Editing an antibody Fv against a 4Fe-4S Wbl-type domain-containing protein

The target, from Aquamicrobium defluvii and possibly one domain of the full protein: MFPVRRWPLTDLVWRQFETFDLVMELARVDMACAARMDGGKAMAEARRTCLHCQVRERCRSLLARGAHPGEVMAICPNAHFFAQCARMKDHGSAAPDGPR

The starting Fv, heavy and light variable domains: VH: EVKLHQSGAELVNPGASVKISCKAPGYDITEFRTEWVKQRPGHGLEWIGEIYLSSGTINYNEKFKDKATFTADTSSNTAYMQLSSLTSDDSAVYYCAKDPLEYWGQGTTVTVSS VL: DIELTQSPSSMYASLGERVTITCKASQDIGQFLNWFQQKPGKSPKTLIYHADRLDDGVPSRFSGSGSGQDYSLIISSLEFEDMGIYYCLQYFNPPFTFGGGTKLELK

Predicted complex (target, then binder):
């Protein structure tokens, strides 16, 4: 069995993709909302912003120490994008069941 | 089903210290923050702070940073809060809770004699 | 600090009545809000976490809703055992803060 080759630039890119996903999870972003916004262009732009983020080391440090959502959102350049989908209820085509 | 067990009631003199224990047999205290809350009649509920053992992070409410000290013993799966320099204003029921304040201990009443 | 304003501070309601309790935050808290119930002499019991998720073992007549700054706890059909004090809590950003409470009495 041959070992999988690890590329330094690929590892850095996947680390930032992982960081982006951790921030989305921390902020409880509605993934369906985020994925649909502007036909997926908003998500693609947000991921590019995270890859080039000038505060990524501070962000990772906050995540590593178990920071709360407000602490991360205070420094994240994607805070406005995440806020649009963390606060919106996904009412797409499926309505909630009636009162029980 | 009780998931957090706190130490018993304390009657203490002004100026003394007290240490409240919070045992969590139902989960690993290193994986979740332990939250501490104060309740006095007429003053509602106040968050004292939290400890996250996985990162070594401790967050105190500024109001309590000179009053409360958080520690833990991972071998006994027990979190502790020490209250120092006690006054009558410290007489209250104190709770521990599992992050994010989902499960609460039974409470520990601290009474500071006058 | 994020302030939570709970309304009403107290109320009377009849068995079977639909009850709504509100919690307004001084800023957007991203649904990082819990609801809990406290009965006299007892510790708090969590009902709803993350604004709208029913905690395990809580009756389905309880529900939560809201986003941004405005949140609600709803009891669809009031039962005798629902008497007590209800609190909201934000855990978006430290220091975590509680609403002032809503005392619910049956009559």

Numbering runs sequentially along each chain rather than following an antibody scheme, and binder residues are marked heavy or light. All structures and outcomes here were computed, so statements about binding reflect modelled interface quality without experimental support.

The site centred on the target stretch from Arg65 to Glu71, with target Ala27, Arg28 and Arg87 alongside. In the starting model, heavy CDR-H2 reached Arg65 and Gly66, while heavy Arg33, heavy Glu50, light Pro94 and light Phe96 surrounded target His68. Light CDR-L3 also ran along target Pro69 to Glu71, and CDR-L1 and CDR-L2 faced Arg28. Each mutant was made from the current lead and compared with it, beginning with the starting Fv.

1. Light R53E: a better binder in the prediction. Light Arg53, in CDR-L2, had held a positive charge close to target Arg28, and glutamate formed a salt bridge there instead. Turning repulsion into attraction is the likely reason for the gain. Light His50 also picked up a hydrogen bond to Arg28, and heavy Pro100 and light Tyr49 engaged Arg100 at the target's tail. This mutant became the current lead.

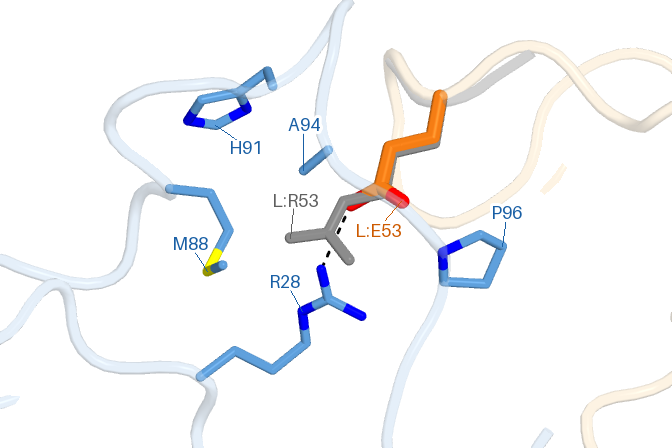
Light R53E with the old binder overlaid on the new pose, showing the old side chain in gray, the new one in orange, and target Arg28, Met88, His91, Ala94 and Pro96 in blue. In every panel, a dashed line is a polar contact in that particular model; some don't hold up in repeat predictions, and the text doesn't count them.

2. Following light Y91K, the target was predicted to be bound about as well as by the current lead. Light Tyr91, in CDR-L3, had only grazed target His68 and Pro69, and lysine just brushed Pro69. The ring apparently contributed little, and the new charge found no partner. The edit was not kept.

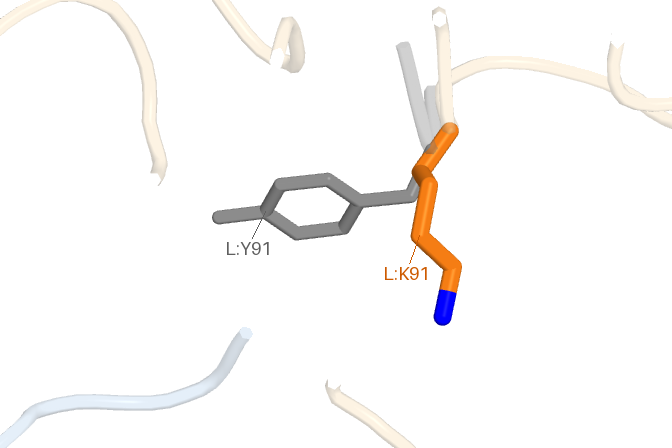
Light Y91K, with no target residue near enough to draw.

3. The predicted change in binding for light F96S was a large decrease. Light Phe96, in CDR-L3, had rested against target His68, which the much smaller serine hardly reached. The pose shifted, and although light Tyr91 gained a backbone hydrogen bond to His68, heavy Ser55 lost its bond to the target Arg65 backbone and heavy Pro100 and Glu102 let go of target Arg100. The phenyl ring probably formed a wall of the histidine's pocket. The edit was dropped.

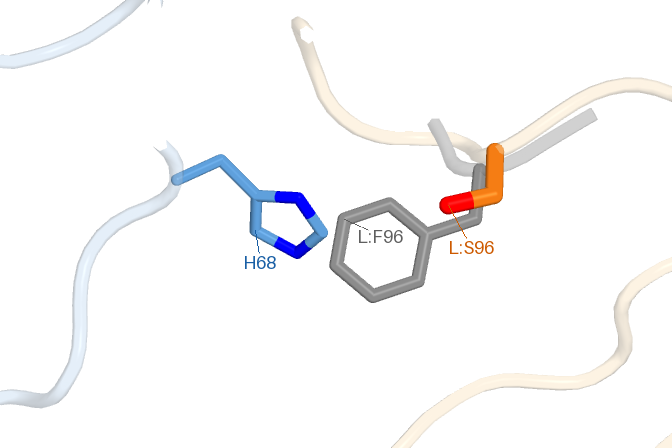
Light F96S beside target His68.

4. Light F92T: a far worse binder, as modelled. Light Phe92, also in CDR-L3, had covered target Pro69, Gly70 and Met73 while making a backbone-to-backbone hydrogen bond with Gly70. Threonine kept that bond and added hydrogen bonding to the same backbone, but gave up the packing. The pose moved and contacts with target Arg100 went too. Polar contact seemingly could not replace a broad nonpolar face, and the current lead stood.

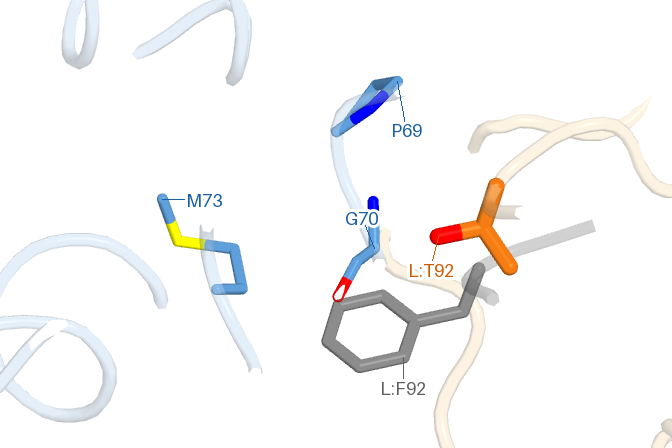
Light F92T with target Pro69, Gly70 and Met73.

5. After light F92L, the target was expected to be bound far less well than by the current lead. Leucine preserved the hydrophobic character of light Phe92, but the mutant could not be placed reliably on the target, so there were no new contacts to interpret. The result hinted that the Pro69, Gly70 and Met73 patch needed more than hydrophobicity. Phenylalanine stayed.

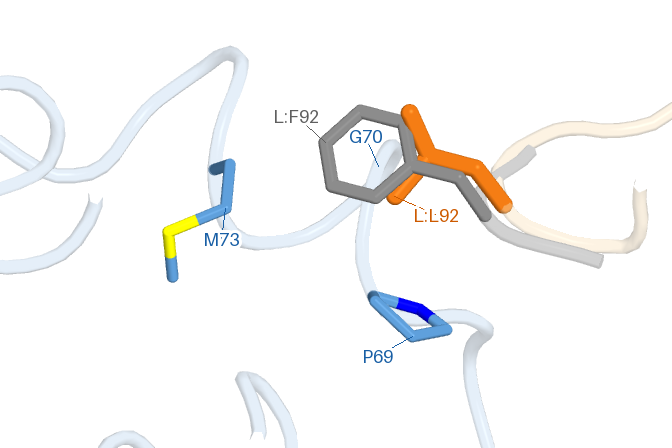
Light F92L and target residues Pro69, Gly70 and Met73.

6. For heavy F32V, computed binding was essentially unchanged. Heavy Phe32, in CDR-H1, had lain against target Pro99 and Arg100, whereas valine made no lasting contact. Heavy Pro100 and light Tyr49 also lost hold of target Arg100. That so much could go without a clear cost suggested that the target's tail added little. The edit was not carried forward.

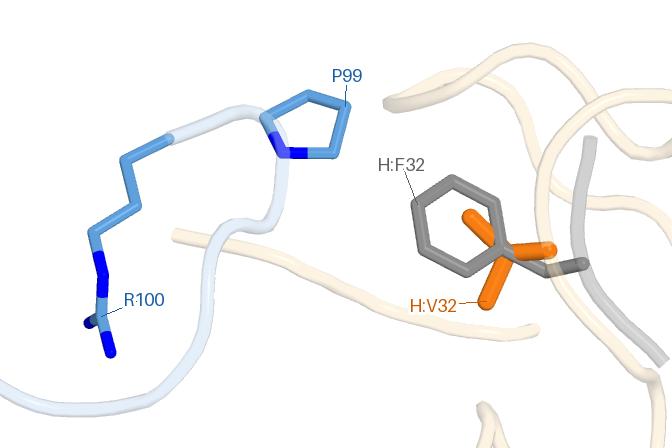
Heavy F32V near target Pro99 and Arg100.

7. Light F32R/H50Y: a much poorer predicted binder. Light Phe32, in CDR-L1, had spanned target Ala27, Arg28 and Pro69. Arginine still touched Ala27 and Pro69 and hydrogen-bonded to the target backbone at Leu26 and Ala27, but no longer lay against Arg28. Light Tyr50, in CDR-L2, reproduced the histidine's contacts with Arg28. The pose shifted, gaining a salt bridge between light Asp52 and target Lys89 and losing contacts with target Arg100. A positive charge so near Arg28 is a plausible culprit, though the edits were not tested separately. Both were discarded.

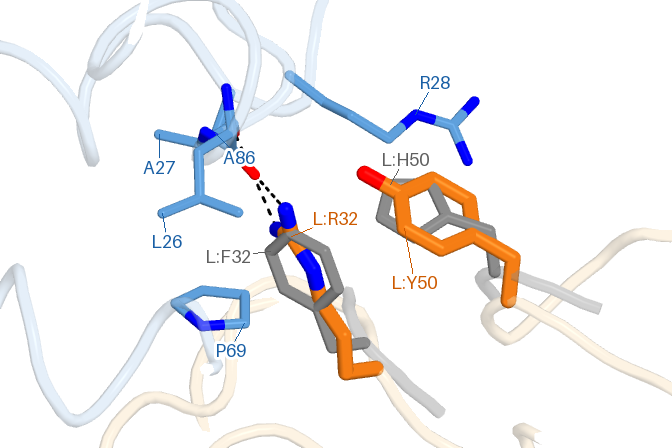
Light F32R/H50Y with target Leu26, Ala27, Arg28, Pro69 and Ala86.

8. With heavy S55E/T57Q, the target was predicted to be bound less well than by the current lead. Heavy Ser55 and Thr57, in CDR-H2, had each hydrogen-bonded to the backbone of target Arg65. Their longer replacements leaned against that residue without those bonds, and the glutamate formed no salt bridge despite its complementary charge. Heavy Tyr52 also came away from target Gly66. The loop may have fitted less snugly, but the loss cannot be assigned to either edit alone. Neither was kept.

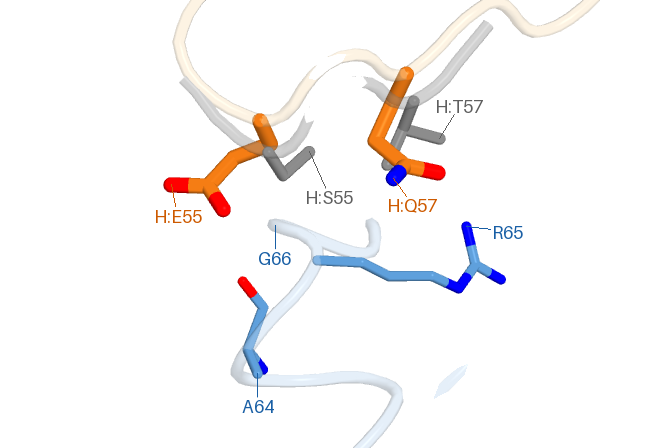
Heavy S55E/T57Q alongside target Ala64, Arg65 and Gly66.

9. The modelled change in binding for heavy E102K/light Q31V was an increase. Heavy Glu102, in CDR-H3, had formed a salt bridge with target Arg100, while lysine had no steady partner, and heavy Pro100 and light Tyr49 released the tail as well. In CDR-L1, light Gln31 had only skimmed target Ala86, Arg87 and Met88, but valine settled against Arg28. Light Asp52 gained contact with target Met88 and a hydrogen bond to the Lys89 backbone. A closer fit around Arg28 and Met88 may have outweighed the lost tail contacts, although neither edit was isolated. Both went into the current lead.

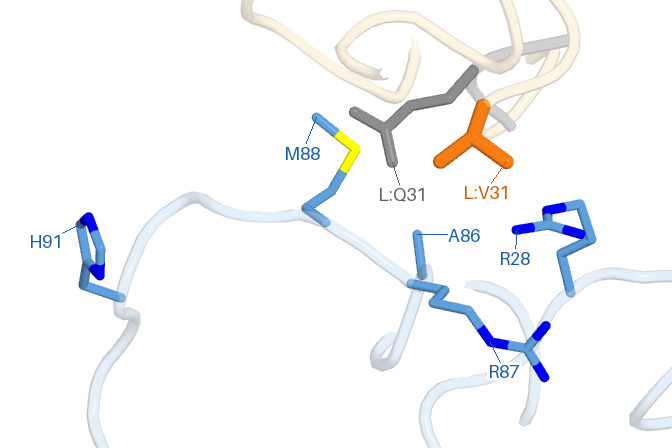
Light Q31V with target Arg28, Ala86, Arg87, Met88 and His91.

10. Heavy S55K: a stronger binder by prediction. Lysine gave up the serine's hydrogen bond to the target Arg65 backbone, but lay along both Arg65 and Gly66. Charge pairing cannot explain a gain from placing lysine beside arginine, so its long aliphatic stem probably helped by covering more surface. The serine's bond was evidently dispensable, at least with heavy Thr57 still in place. This mutant became the current lead.

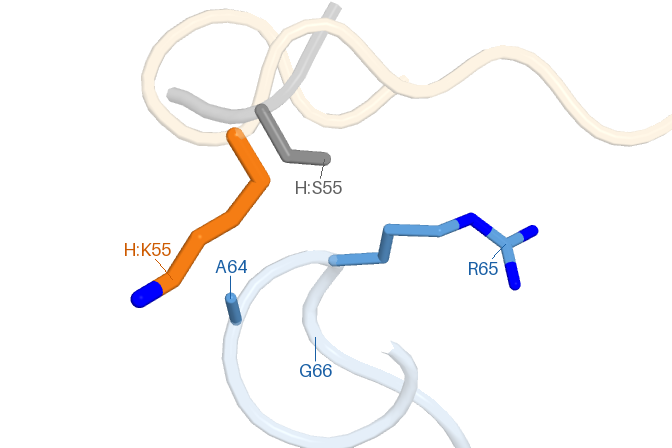
Heavy S55K next to target Ala64, Arg65 and Gly66.

11. Following heavy N59L/light F32Y, the target was expected to be bound far more weakly than by the current lead. Heavy Asn59, in CDR-H2, had made no steady contact, and leucine only grazed target Arg65 and His68. Light Tyr32 stayed against target Arg28 and Pro69 but lost Ala27, while light Asp52 and Ser67 slipped off target Met88. The added hydroxyl may have fitted poorly on that patch, but a contribution from the leucine cannot be excluded. Both edits were dropped.

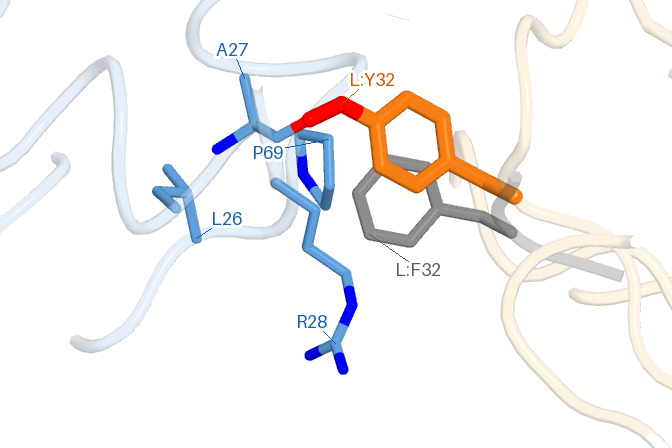
Light F32Y among target Leu26, Ala27, Arg28 and Pro69.

12. For light F32L, predicted binding fell sharply. Leucine retained target Pro69 but reached neither Ala27 nor Arg28. Light Val31 also lost Arg28, and light Asp52 lost its hydrogen bond to the target Lys89 backbone. This single edit showed that the position mattered in its own right. None of the replacements tried there covered Ala27, Arg28 and Pro69 together, which may be why the models preferred phenylalanine. The current lead was retained.

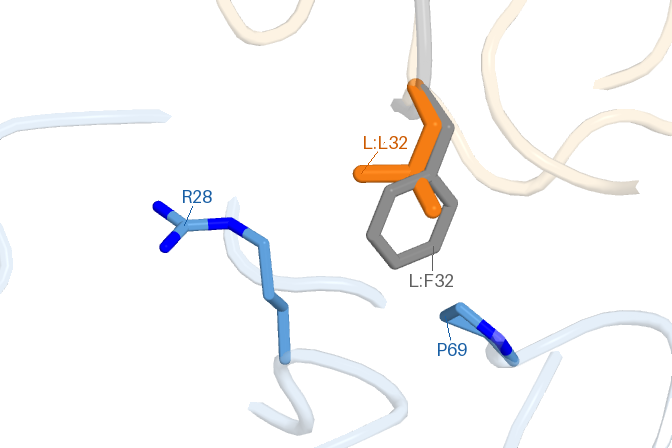
Light F32L with target Arg28 and Pro69, the old binder overlaid on the new pose.

13. Light N93K: no appreciable change in computed binding. Light Asn93, in CDR-L3, had touched target Gly70 and hydrogen-bonded to the Glu71 backbone. Lysine kept the Gly70 contact, lost the bond and made no salt bridge with Glu71. That hydrogen bond therefore seemed to matter little. The edit was not adopted.

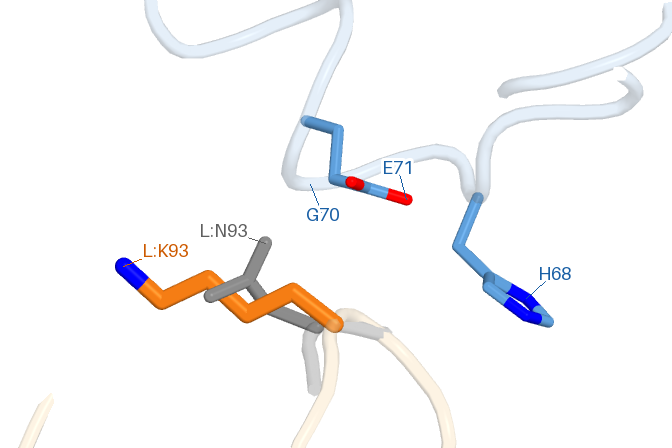
Light N93K near target His68, Gly70 and Glu71.

14. After heavy L101F, the target was predicted to be held about as well as by the current lead. Neither leucine nor phenylalanine at this CDR-H3 position made lasting contact with the target, so the extra bulk presumably had nothing to act on. Light Ser67 lost its contact with target Met88 at no evident cost. Leucine stayed.

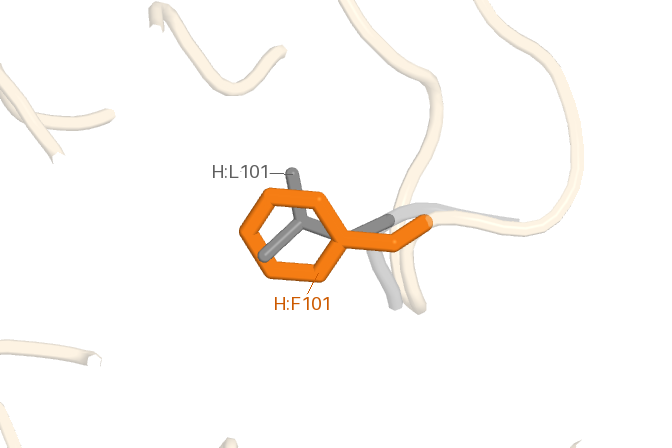
Heavy L101F, with no target residue within drawing range.

15. The computed change in binding for light D52R was a decrease. Light Asp52, in CDR-L2, had nestled against target Met88 and Lys89 and hydrogen-bonded to the Lys89 backbone. Arginine instead reached target Asp90 and formed a salt bridge. Meanwhile light Val31 and Ser67 lost target Met88, and light Phe92 lost target Met73. The new ion pair apparently did not repay the lost backbone bond and methionine contacts, and the edit was dropped.

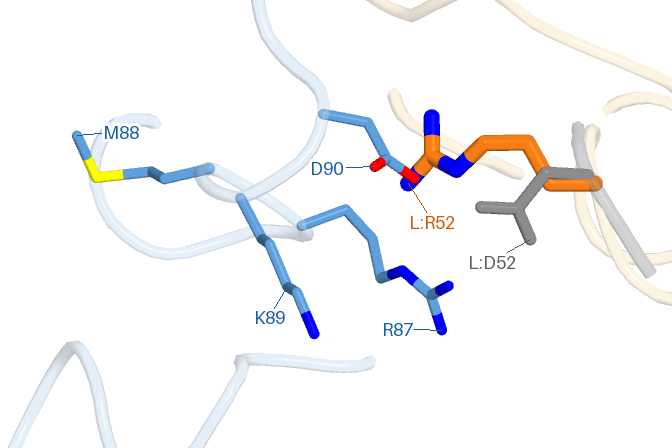
Light D52R with target Arg87, Met88, Lys89 and Asp90.

16. Light F92L, this time on the updated lead: a far weaker binder in the model. Here there was a pose to read. Leucine kept the contacts with target Pro69 and Gly70 and the backbone hydrogen bond, but fell short of Met73, and light Ser67 lost target Met88. Since threonine had missed Met73 too, the reach and flat shape of phenylalanine probably mattered. The edit was again discarded.

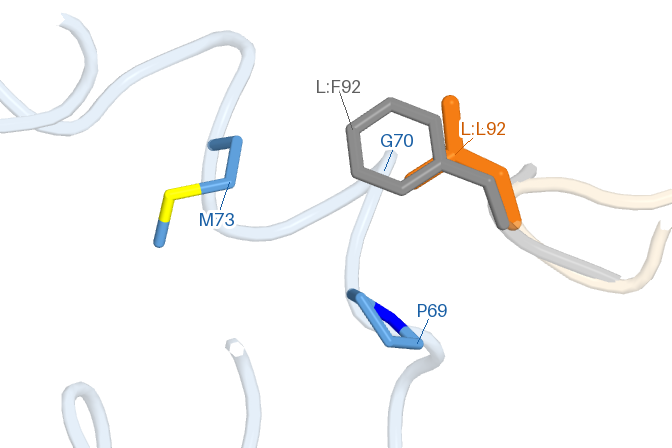
Light F92L facing target Pro69, Gly70 and Met73.

17. With light P94S, the target was predicted to be bound more weakly than by the current lead. Light Pro94, in CDR-L3, had sat against target His68 and Glu71, while serine made no stable contact. Neighbouring light Asn93 lost its hydrogen bond to the Glu71 backbone. Proline likely supplied both a nonpolar surface and a constraint on the loop's shape, and it was retained.

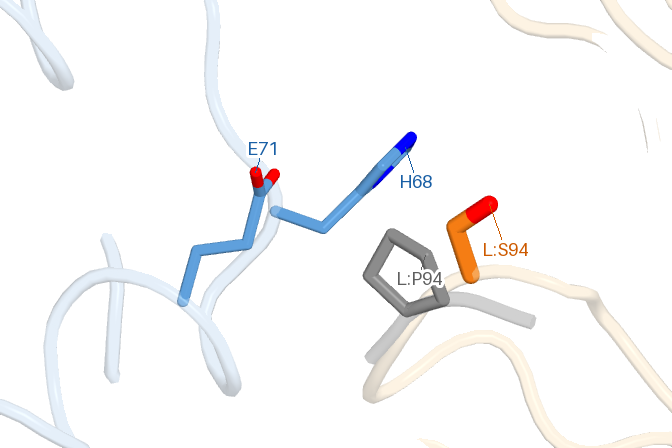
Light P94S beside target His68 and Glu71.

The best design overall was mutant 10, carrying heavy S55K/E102K and light Q31V/R53E. It was predicted to bind far better than the starting Fv, with a confidently modelled interface.

Its sequence: VH: EVKLHQSGAELVNPGASVKISCKAPGYDITEFRTEWVKQRPGHGLEWIGEIYLSKGTINYNEKFKDKATFTADTSSNTAYMQLSSLTSDDSAVYYCAKDPLKYWGQGTTVTVSS VL: DIELTQSPSSMYASLGERVTITCKASQDIGVFLNWFQQKPGKSPKTLIYHADELDDGVPSRFSGSGSGQDYSLIISSLEFEDMGIYYCLQYFNPPFTFGGGTKLELK

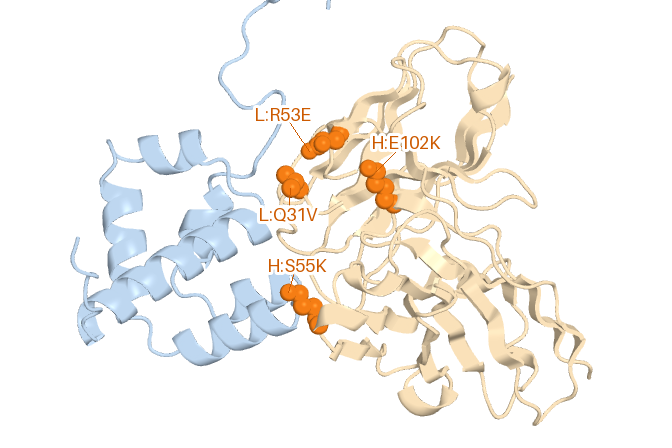
The whole final complex, with the target in pale blue, the binder in pale orange and side chains that differ from the start as orange spheres.

For this target, the predictions favored a core of rings on the light chain: Phe32 across target Ala27, Arg28 and Pro69, Phe92 across target Pro69, Gly70 and Met73, and Phe96 and Pro94 against target His68. Heavy Arg33 and Glu50 hydrogen-bonded to that histidine in the final model, but were never varied.

Around the core, the models favored an acidic side chain at light 53 to pair with target Arg28, aspartate at light 52 against target Met88 and Lys89, and lysine at heavy 55 along target Arg65 and Gly66. Valine at light 31 and threonine at heavy 57 also looked suitable, though both positions were tested only in paired edits.

The predictions argued against shrinking the light-chain phenylalanines, even to leucine at 32 or 92, against replacing light Pro94 with serine, and against arginine at light 52 or 53. The edits tried at light 91 and 93 and heavy 32 and 101 made little difference. Contacts with the target's tail appeared expendable, and new hydrogen bonds or salt bridges did not make up for lost packing in the core.